# Minibinder design against a putative nucleotidyltransferase from Oscillatoriaceae

Target sequence: MNELPLTELSTVAPQLHGKIPELKLLILFGSRARGDFQAQSDWDFAVLSDEKLNENSLKNNFHLTLETSNFLSELLGISSDKLDIVQLNRAGALISHFVARDGKLVYERETGEFERFCHRALLEKSDLQKIHHENLTTVHQFLNRWRA

Starting binder sequence: SKSLAEELEELLKKIAEKEEKNSPSSKEVDPFSSDSARLVAHLLIAEIEKALKDPNLSPEKRKEFEEALKFLKENFPGSSDSVYSAEYPKKELS

Backbone model:
Amino acid sequence: MNELPLTELSTVAPQLHGKIPELKLLILFGSRARGDFQAQSDWDFAVLSDEKLNENSLKNNFHLTLETSNFLSELLGISSDKLDIVQLNRAGALISHFVARDGKLVYERETGEFERFCHRALLEKSDLQKIHHENLTTVHQFLNRWRA
Amino acid sequence: SKSLAEELEELLKKIAEKEEKNSPSSKEVDPFSSDSARLVAHLLIAEIEKALKDPNLSPEKRKEFEEALKFLKENFPGSSDSVYSAEYPKKELS
């Protein structure tokens, strides 16, 4: 997290617990976490929510995303339209894998939450290739029908 | 009858619905917030850009692909490079 101020993050982590009690994980991923970003690159963050605290999951997931986006926008001094937040509770296998592979932990509510997420989210190389092949086949079949 | 944009939205909705099978929701799925649909949308962008380089593409199909490309980029902003990595090299996507 070369571009994220670690000292400021440790100072604000207690605020996350009080402000967003349902937040279990906040993870930076994508090019900003890998270090291969460009100046205009989005900031990709992933969140995991505690669904026991979310009686209406859809409504509460919107609130979690909005509160987290506001917190990060203020912390990083960037527009919210440069933030992309992935909700891990509903994320597909491929994006969850990239979060686990590239992710830099920003906040975990309880020790070990990030490790347990990574354990369940990391895919074998063959599974990654199969998912990519299936997606590409879907795309080609769709475009070929349209061309015909 | 259906436009390319309408067919694209239906495809992306089906992909998003497949991702949501562990969800308790039975409500309409928003394809623009689905991570699986986003990944497929970026593959579509790459393949449409490749198709637009074909000189034999009819003017009617070219216009439809250009409109589809605009639709996809407007609804799935951001670079696929910001999320994807070397495990998805550009030559496999292009």

All structures and outcomes described here were computed, and none was tested in the laboratory.

## Methionine in place of Leu43, arginine in place of Asp81

The first candidate, with methionine in place of the binder's Leu43 and arginine in place of Asp81, was predicted to bind about as well as the starting design, which remained the running best. In binder helix 2, Leu43 had packed against the target's Asn135, Leu136 and Val139; methionine kept all but Val139. Loop residue 81 hydrogen-bonded to target Arg34 through its backbone both before and after, which may explain why reversing its charge was tolerated.

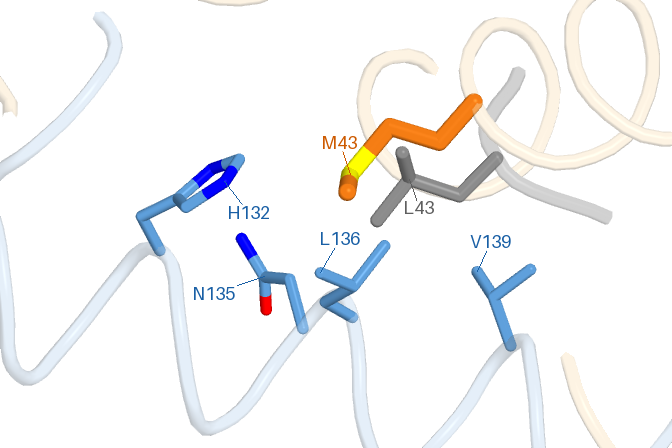
Methionine in place of Leu43 near target His132, Asn135, Leu136 and Val139, with the old side chain gray, the new one orange and target residues blue. In every panel, a dashed line is a polar contact in that particular model; the text counts only contacts that most of the models share.

## Methionine in place of Leu4, serine in place of Asp35

With methionine in place of Leu4 and serine in place of Asp35, predicted affinity increased, and this candidate became the running best. Met4, in helix 1, lay against target Phe142 and Trp146 just as leucine had. In helix 2, position 35 traded contact with target Val86 for Ile95. A small, neutral side chain may suit these nonpolar neighbors better than a carboxylate, which is costly to strip of water, but neither substitution was tested alone.

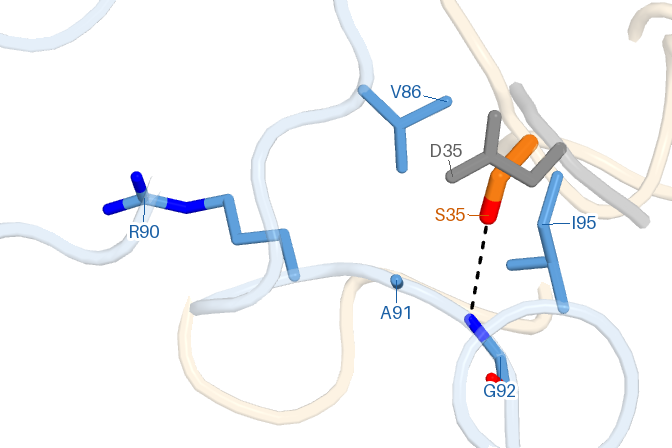
Serine in place of Asp35, with target Val86, Arg90, Ala91, Gly92 and Ile95.

## Glycine in place of Ser82

Glycine in place of Ser82 left predicted binding essentially unchanged and was not kept. This loop serine had hydrogen-bonded to target Ser31 and Arg34 through its backbone, and also to Asp44, whereas glycine only grazed the area. Binder Leu93 gained packing on target Leu128 and His132, possibly offsetting the loss.

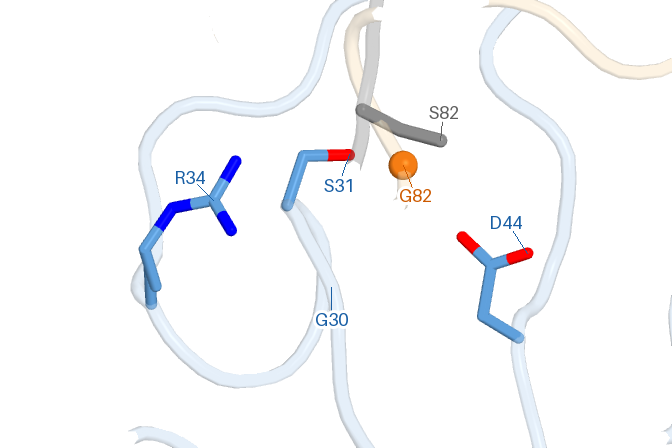
Glycine in place of Ser82, with target Gly30, Ser31, Arg34 and Asp44.

## Arginine in place of Met4

A candidate with arginine in place of Met4 came out level with the running best in the prediction, so methionine stayed. Arginine lost contact with target Phe142 but still lay against Trp146, a ring that binder Leu8 and Ala68 now also reached. Near the end of the helix, arginine can probably offer its aliphatic stem for packing while keeping its charge in water.

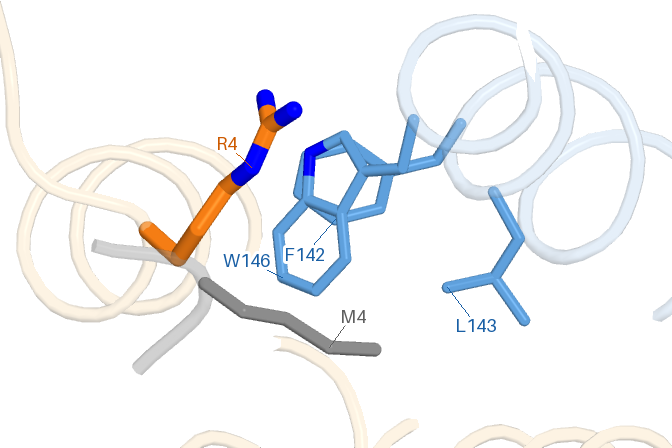
Arginine in place of Met4, with target Phe142, Leu143 and Trp146.

## Leucine in place of Tyr84, phenylalanine in place of Tyr88

Putting leucine in place of Tyr84 and phenylalanine in place of Tyr88 gave a poorer predicted binder, which was set aside. From its loop, Tyr84 had packed against target Leu94, Phe98 and His132 and hydrogen-bonded to the histidine; leucine found no lasting contact. In helix 4, Phe88 retained target Phe98 and Leu128 but exchanged Arg101 for His132, and the binder shifted on the target. The loss at position 84 was a plausible cause, although the paired substitutions left this uncertain.

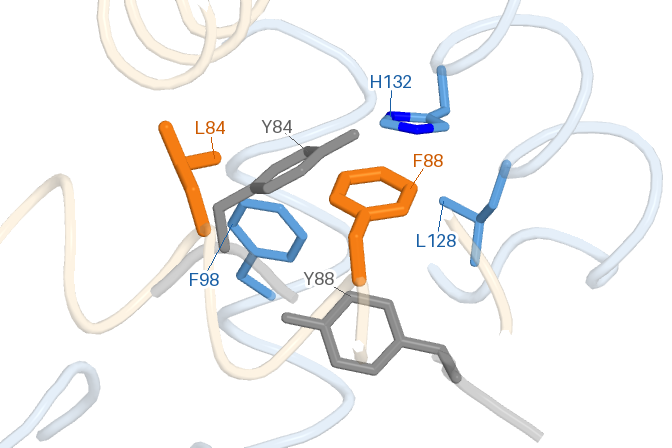
Leucine in place of Tyr84 and phenylalanine in place of Tyr88, with target Phe98, Leu128 and His132 and the old binder superimposed on the new pose.

## Tyrosine in place of Leu43

Tyrosine in place of Leu43 was predicted to impair binding, and leucine was retained. The ring touched target Leu136 and Val139 but not Asn135. The binder moved, losing the packing of Leu39 on target Ile95 and the salt bridge from Glu20 to target Arg90. Since flexible methionine had been tolerated here, a bulky, rigid ring may have been harder to seat against the target helix.

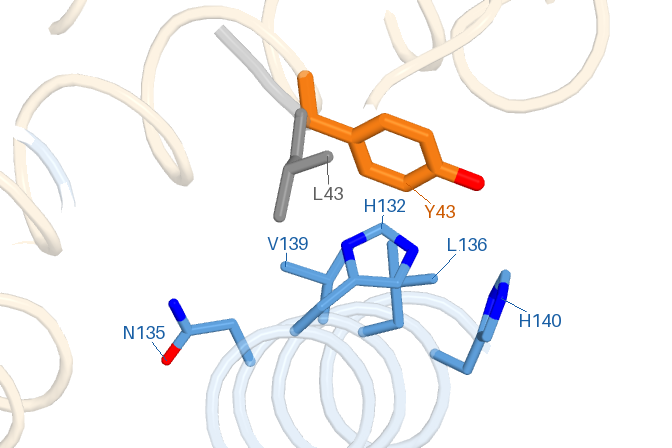
Tyrosine in place of Leu43, with target His132, Asn135, Leu136, Val139 and His140.

## Proline in place of Val83

Predicted affinity increased greatly with proline in place of Val83, making this candidate the running best. Valine had packed on target Phe29, Asp44 and Ile95, and proline kept Phe29 and Asp44 as the binder settled into a new position. Binder Asp81 now packed on target Ser31 and hydrogen-bonded to Ser41, while Tyr84 moved from target Leu94 and Phe98 to Ile95. Binder Ser82 gave up its bond to Asp44. Proline restricts the backbone, so the benefit probably came from a better-shaped loop rather than from extra side-chain packing.

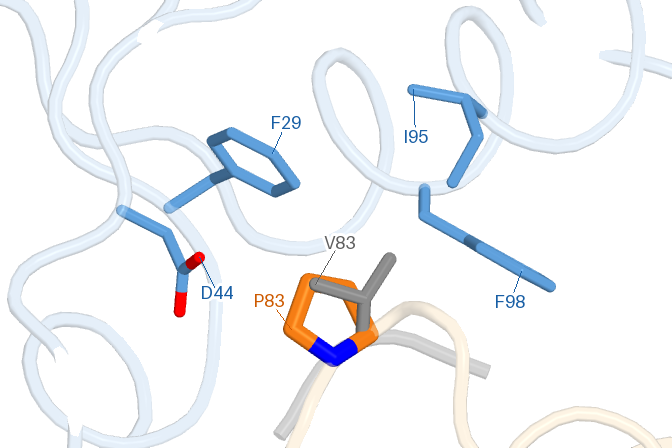
Proline in place of Val83, with target Phe29, Asp44, Ile95 and Phe98.

## Aspartate in place of Leu8

The candidate with aspartate in place of Leu8 came out far behind in the prediction and was dropped. Both side chains touched target Phe142 from helix 1, so the likely difference was chemical. Leucine covers an aromatic ring with nonpolar surface, whereas aspartate brings a charge that the ring cannot satisfy, and it also favors helices less. Farther away, binder Tyr88 lost its hydrogen bond to target Arg34, and Pro89 came off target His132.

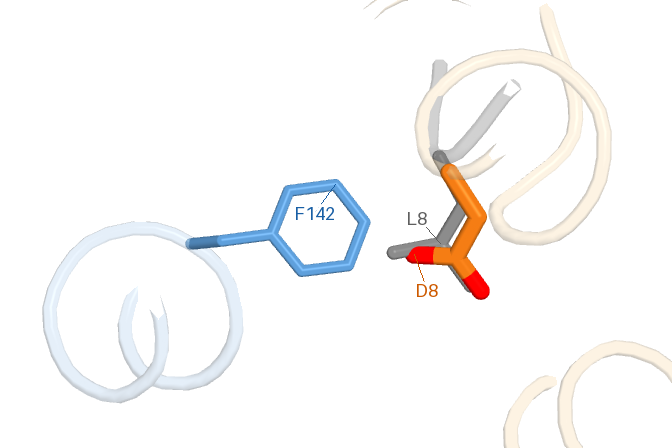
Aspartate in place of Leu8, with target Phe142.

## Asparagine in place of Leu43, methionine in place of Asp81

Asparagine in place of Leu43, together with methionine in place of Asp81, made a much poorer predicted binder, and neither was carried forward. Polar Asn43 touched only target Leu136, giving up Asn135 and Val139. Asp81 had been hydrogen-bonding to target Ser31 and Ser41, but methionine made no stable contact, and the pose changed. Either loss could have been responsible. The earlier tolerance of arginine at position 81 was a weak guide, because the loop had since been rearranged.

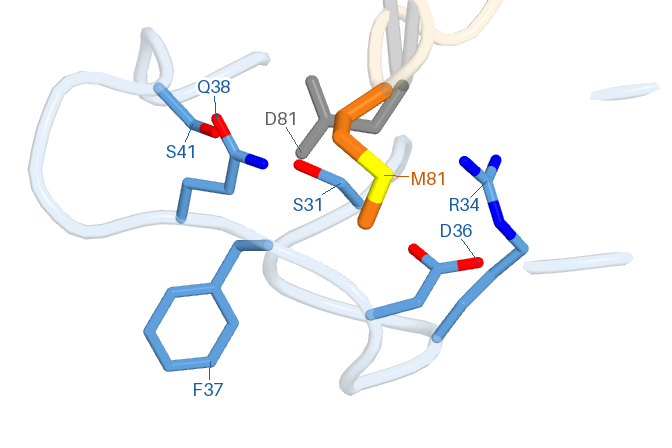
Methionine in place of Asp81, with target Ser31, Arg34, Asp36, Phe37, Gln38 and Ser41.

## Tryptophan in place of Ser35, phenylalanine in place of Glu64

With tryptophan in place of Ser35 and phenylalanine in place of Glu64, predicted affinity decreased sharply, and the running best stood. Ser35 had nestled against target Ala91 and Ile95 and hydrogen-bonded to the backbone of Gly92. Tryptophan packed on Leu94 and Ile95 without that bond. In helix 3, Phe64 touched target Trp146 as glutamate had. The binder shifted, taking its Met4 off target Phe142 and its Leu11 off target Thr138. Crowding at position 35 seemed the likelier cause, though it was not isolated.

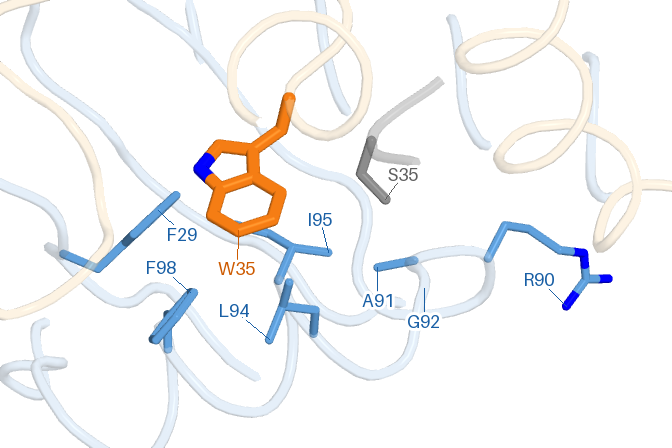
Tryptophan in place of Ser35, with target Phe29, Arg90, Ala91, Gly92, Leu94, Ile95 and Phe98.

## Leucine in place of Pro24

Leucine in place of Pro24 came out behind in the prediction and was not adopted. Neither residue held a persistent contact with the target, and the only change elsewhere was new packing of binder Phe65 on target Arg147. The contacts did not explain the result; proline may have helped shape the loop after helix 1.

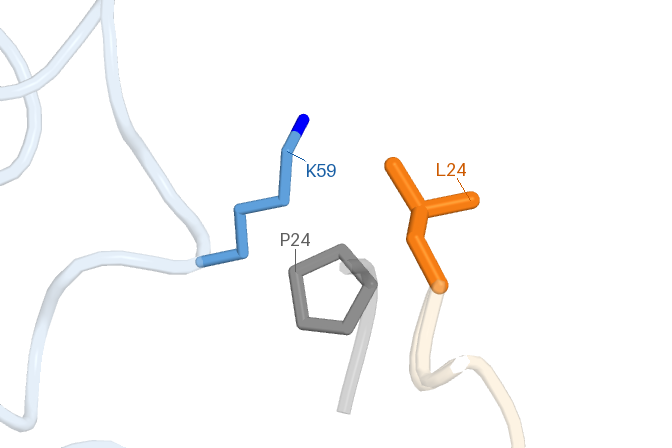
Leucine in place of Pro24, with target Lys59 and the old binder superimposed on the new pose.

## Phenylalanine in place of Ser26

Phenylalanine in place of Ser26 made little difference to predicted affinity, so serine stayed. This loop position had no regular contact with the target before or after, and the added ring apparently had nothing there to pack against.

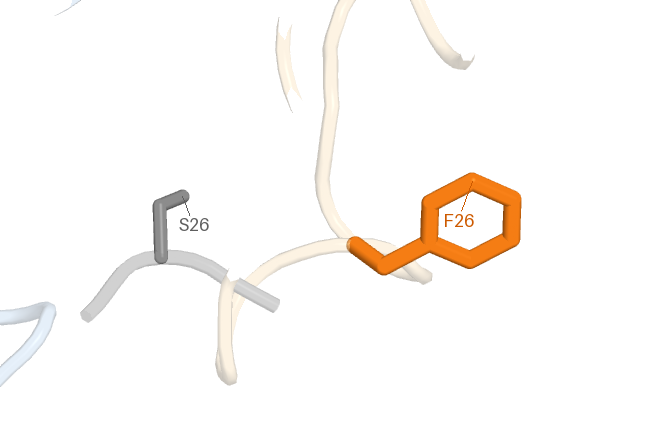
Phenylalanine in place of Ser26, with the old binder superimposed on the new pose and no target residue near enough to draw.

## Leucine in place of Pro89

Leucine in place of Pro89 was predicted to improve binding, and the candidate became the running best. Both residues packed on target Phe98 and His132 from helix 4. Binder Leu43 now also reached His132, and the backbone of Leu93 hydrogen-bonded to target Gln129, although Tyr88 lost a bond to target Asp102. Leucine may have covered the rings more fully and, by supplying the backbone NH that proline lacks, suited the helix better.

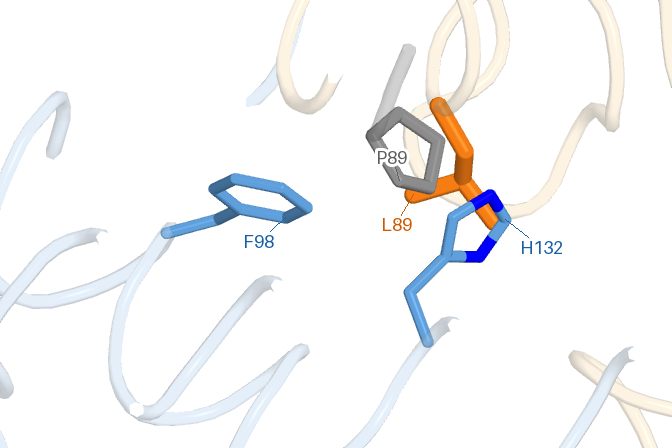
Leucine in place of Pro89, with target Phe98 and His132.

## Glutamate in place of Tyr88

Predicted affinity decreased with glutamate in place of Tyr88, and tyrosine was kept. The tyrosine had hydrogen-bonded to target Arg34 and Arg101 while packing on Arg34 and Phe98. Glutamate formed a salt bridge with Arg34 but lost the rest. The charge pair apparently could not replace a residue that offered both an aromatic surface and a hydroxyl.

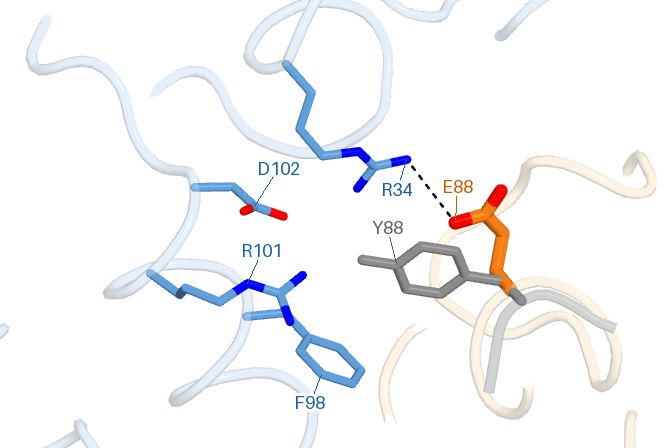
Glutamate in place of Tyr88, with target Arg34, Phe98, Arg101 and Asp102.

## Aspartate in place of Glu19

Aspartate in place of Glu19 was about even with the running best in the prediction and did not replace it. The shorter side chain, in helix 1, still lay against target Arg90 but no longer hydrogen-bonded to the backbone of Gly92, suggesting that this bond contributed little.

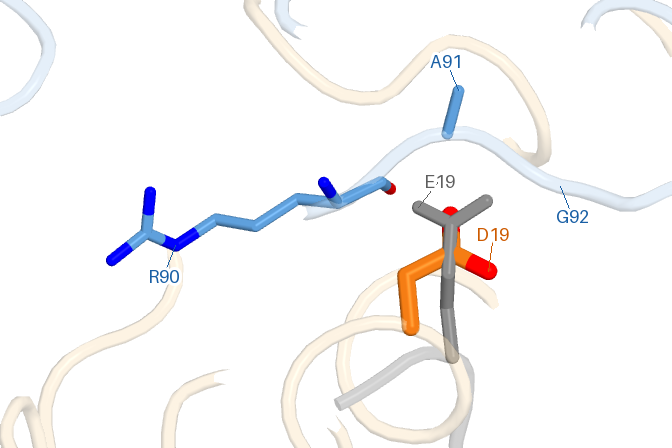
Aspartate in place of Glu19, with target Arg90, Ala91 and Gly92.

## The final design

The best design overall carried methionine in place of Leu4, serine in place of Asp35, proline in place of Val83 and leucine in place of Pro89. It was a far better predicted binder than the starting design, and its interface was modelled with confidence.

Final binder sequence: SKSMAEELEELLKKIAEKEEKNSPSSKEVDPFSSSSARLVAHLLIAEIEKALKDPNLSPEKRKEFEEALKFLKENFPGSSDSPYSAEYLKKELS

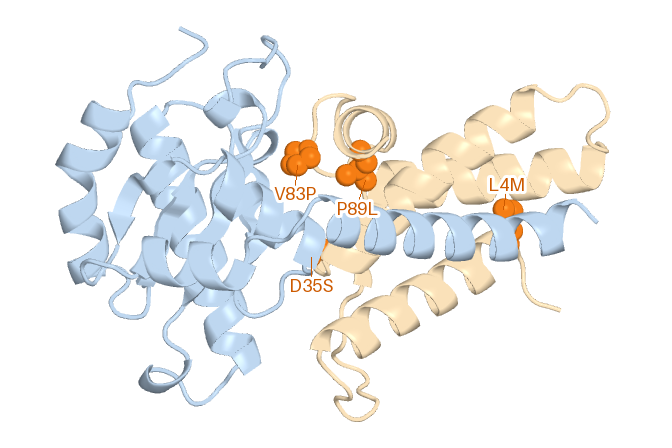
The final complex, with the target pale blue, the binder pale orange and side chains that differ from the start as orange spheres.

## What this target wants from a binder

The predictions favored nonpolar cover along the target helix running from His132 to Trp146. Binder Met4, Leu8 and Leu11 gathered around target Phe142, while Leu43, Leu44 and Ile48 lined Leu136, Val139 and Leu143. Position 8 preferred leucine to aspartate, whereas position 4 accepted arginine. Position 43 appeared to need a medium-sized aliphatic side chain, as candidates with tyrosine or asparagine there fell behind.

Near target Gly92 and Ile95, the better candidates had a small serine at binder position 35. The loop facing target Phe29 and Asp44 did best with proline at 83, flanked by Asp81 as a hydrogen-bond partner for target Ser41 and by Tyr84 on target Ile95. Around target Phe98, the predictions favored tyrosine at 88, which also reached Arg34 and Arg101, and leucine at 89, which also covered His132.

They argued against placing a carboxylate on Phe142, trading Tyr88 for a salt bridge, putting leucine in place of Pro24 and, less certainly, adding bulk at position 35. A hydrophobic ring away from the interface brought no predicted gain.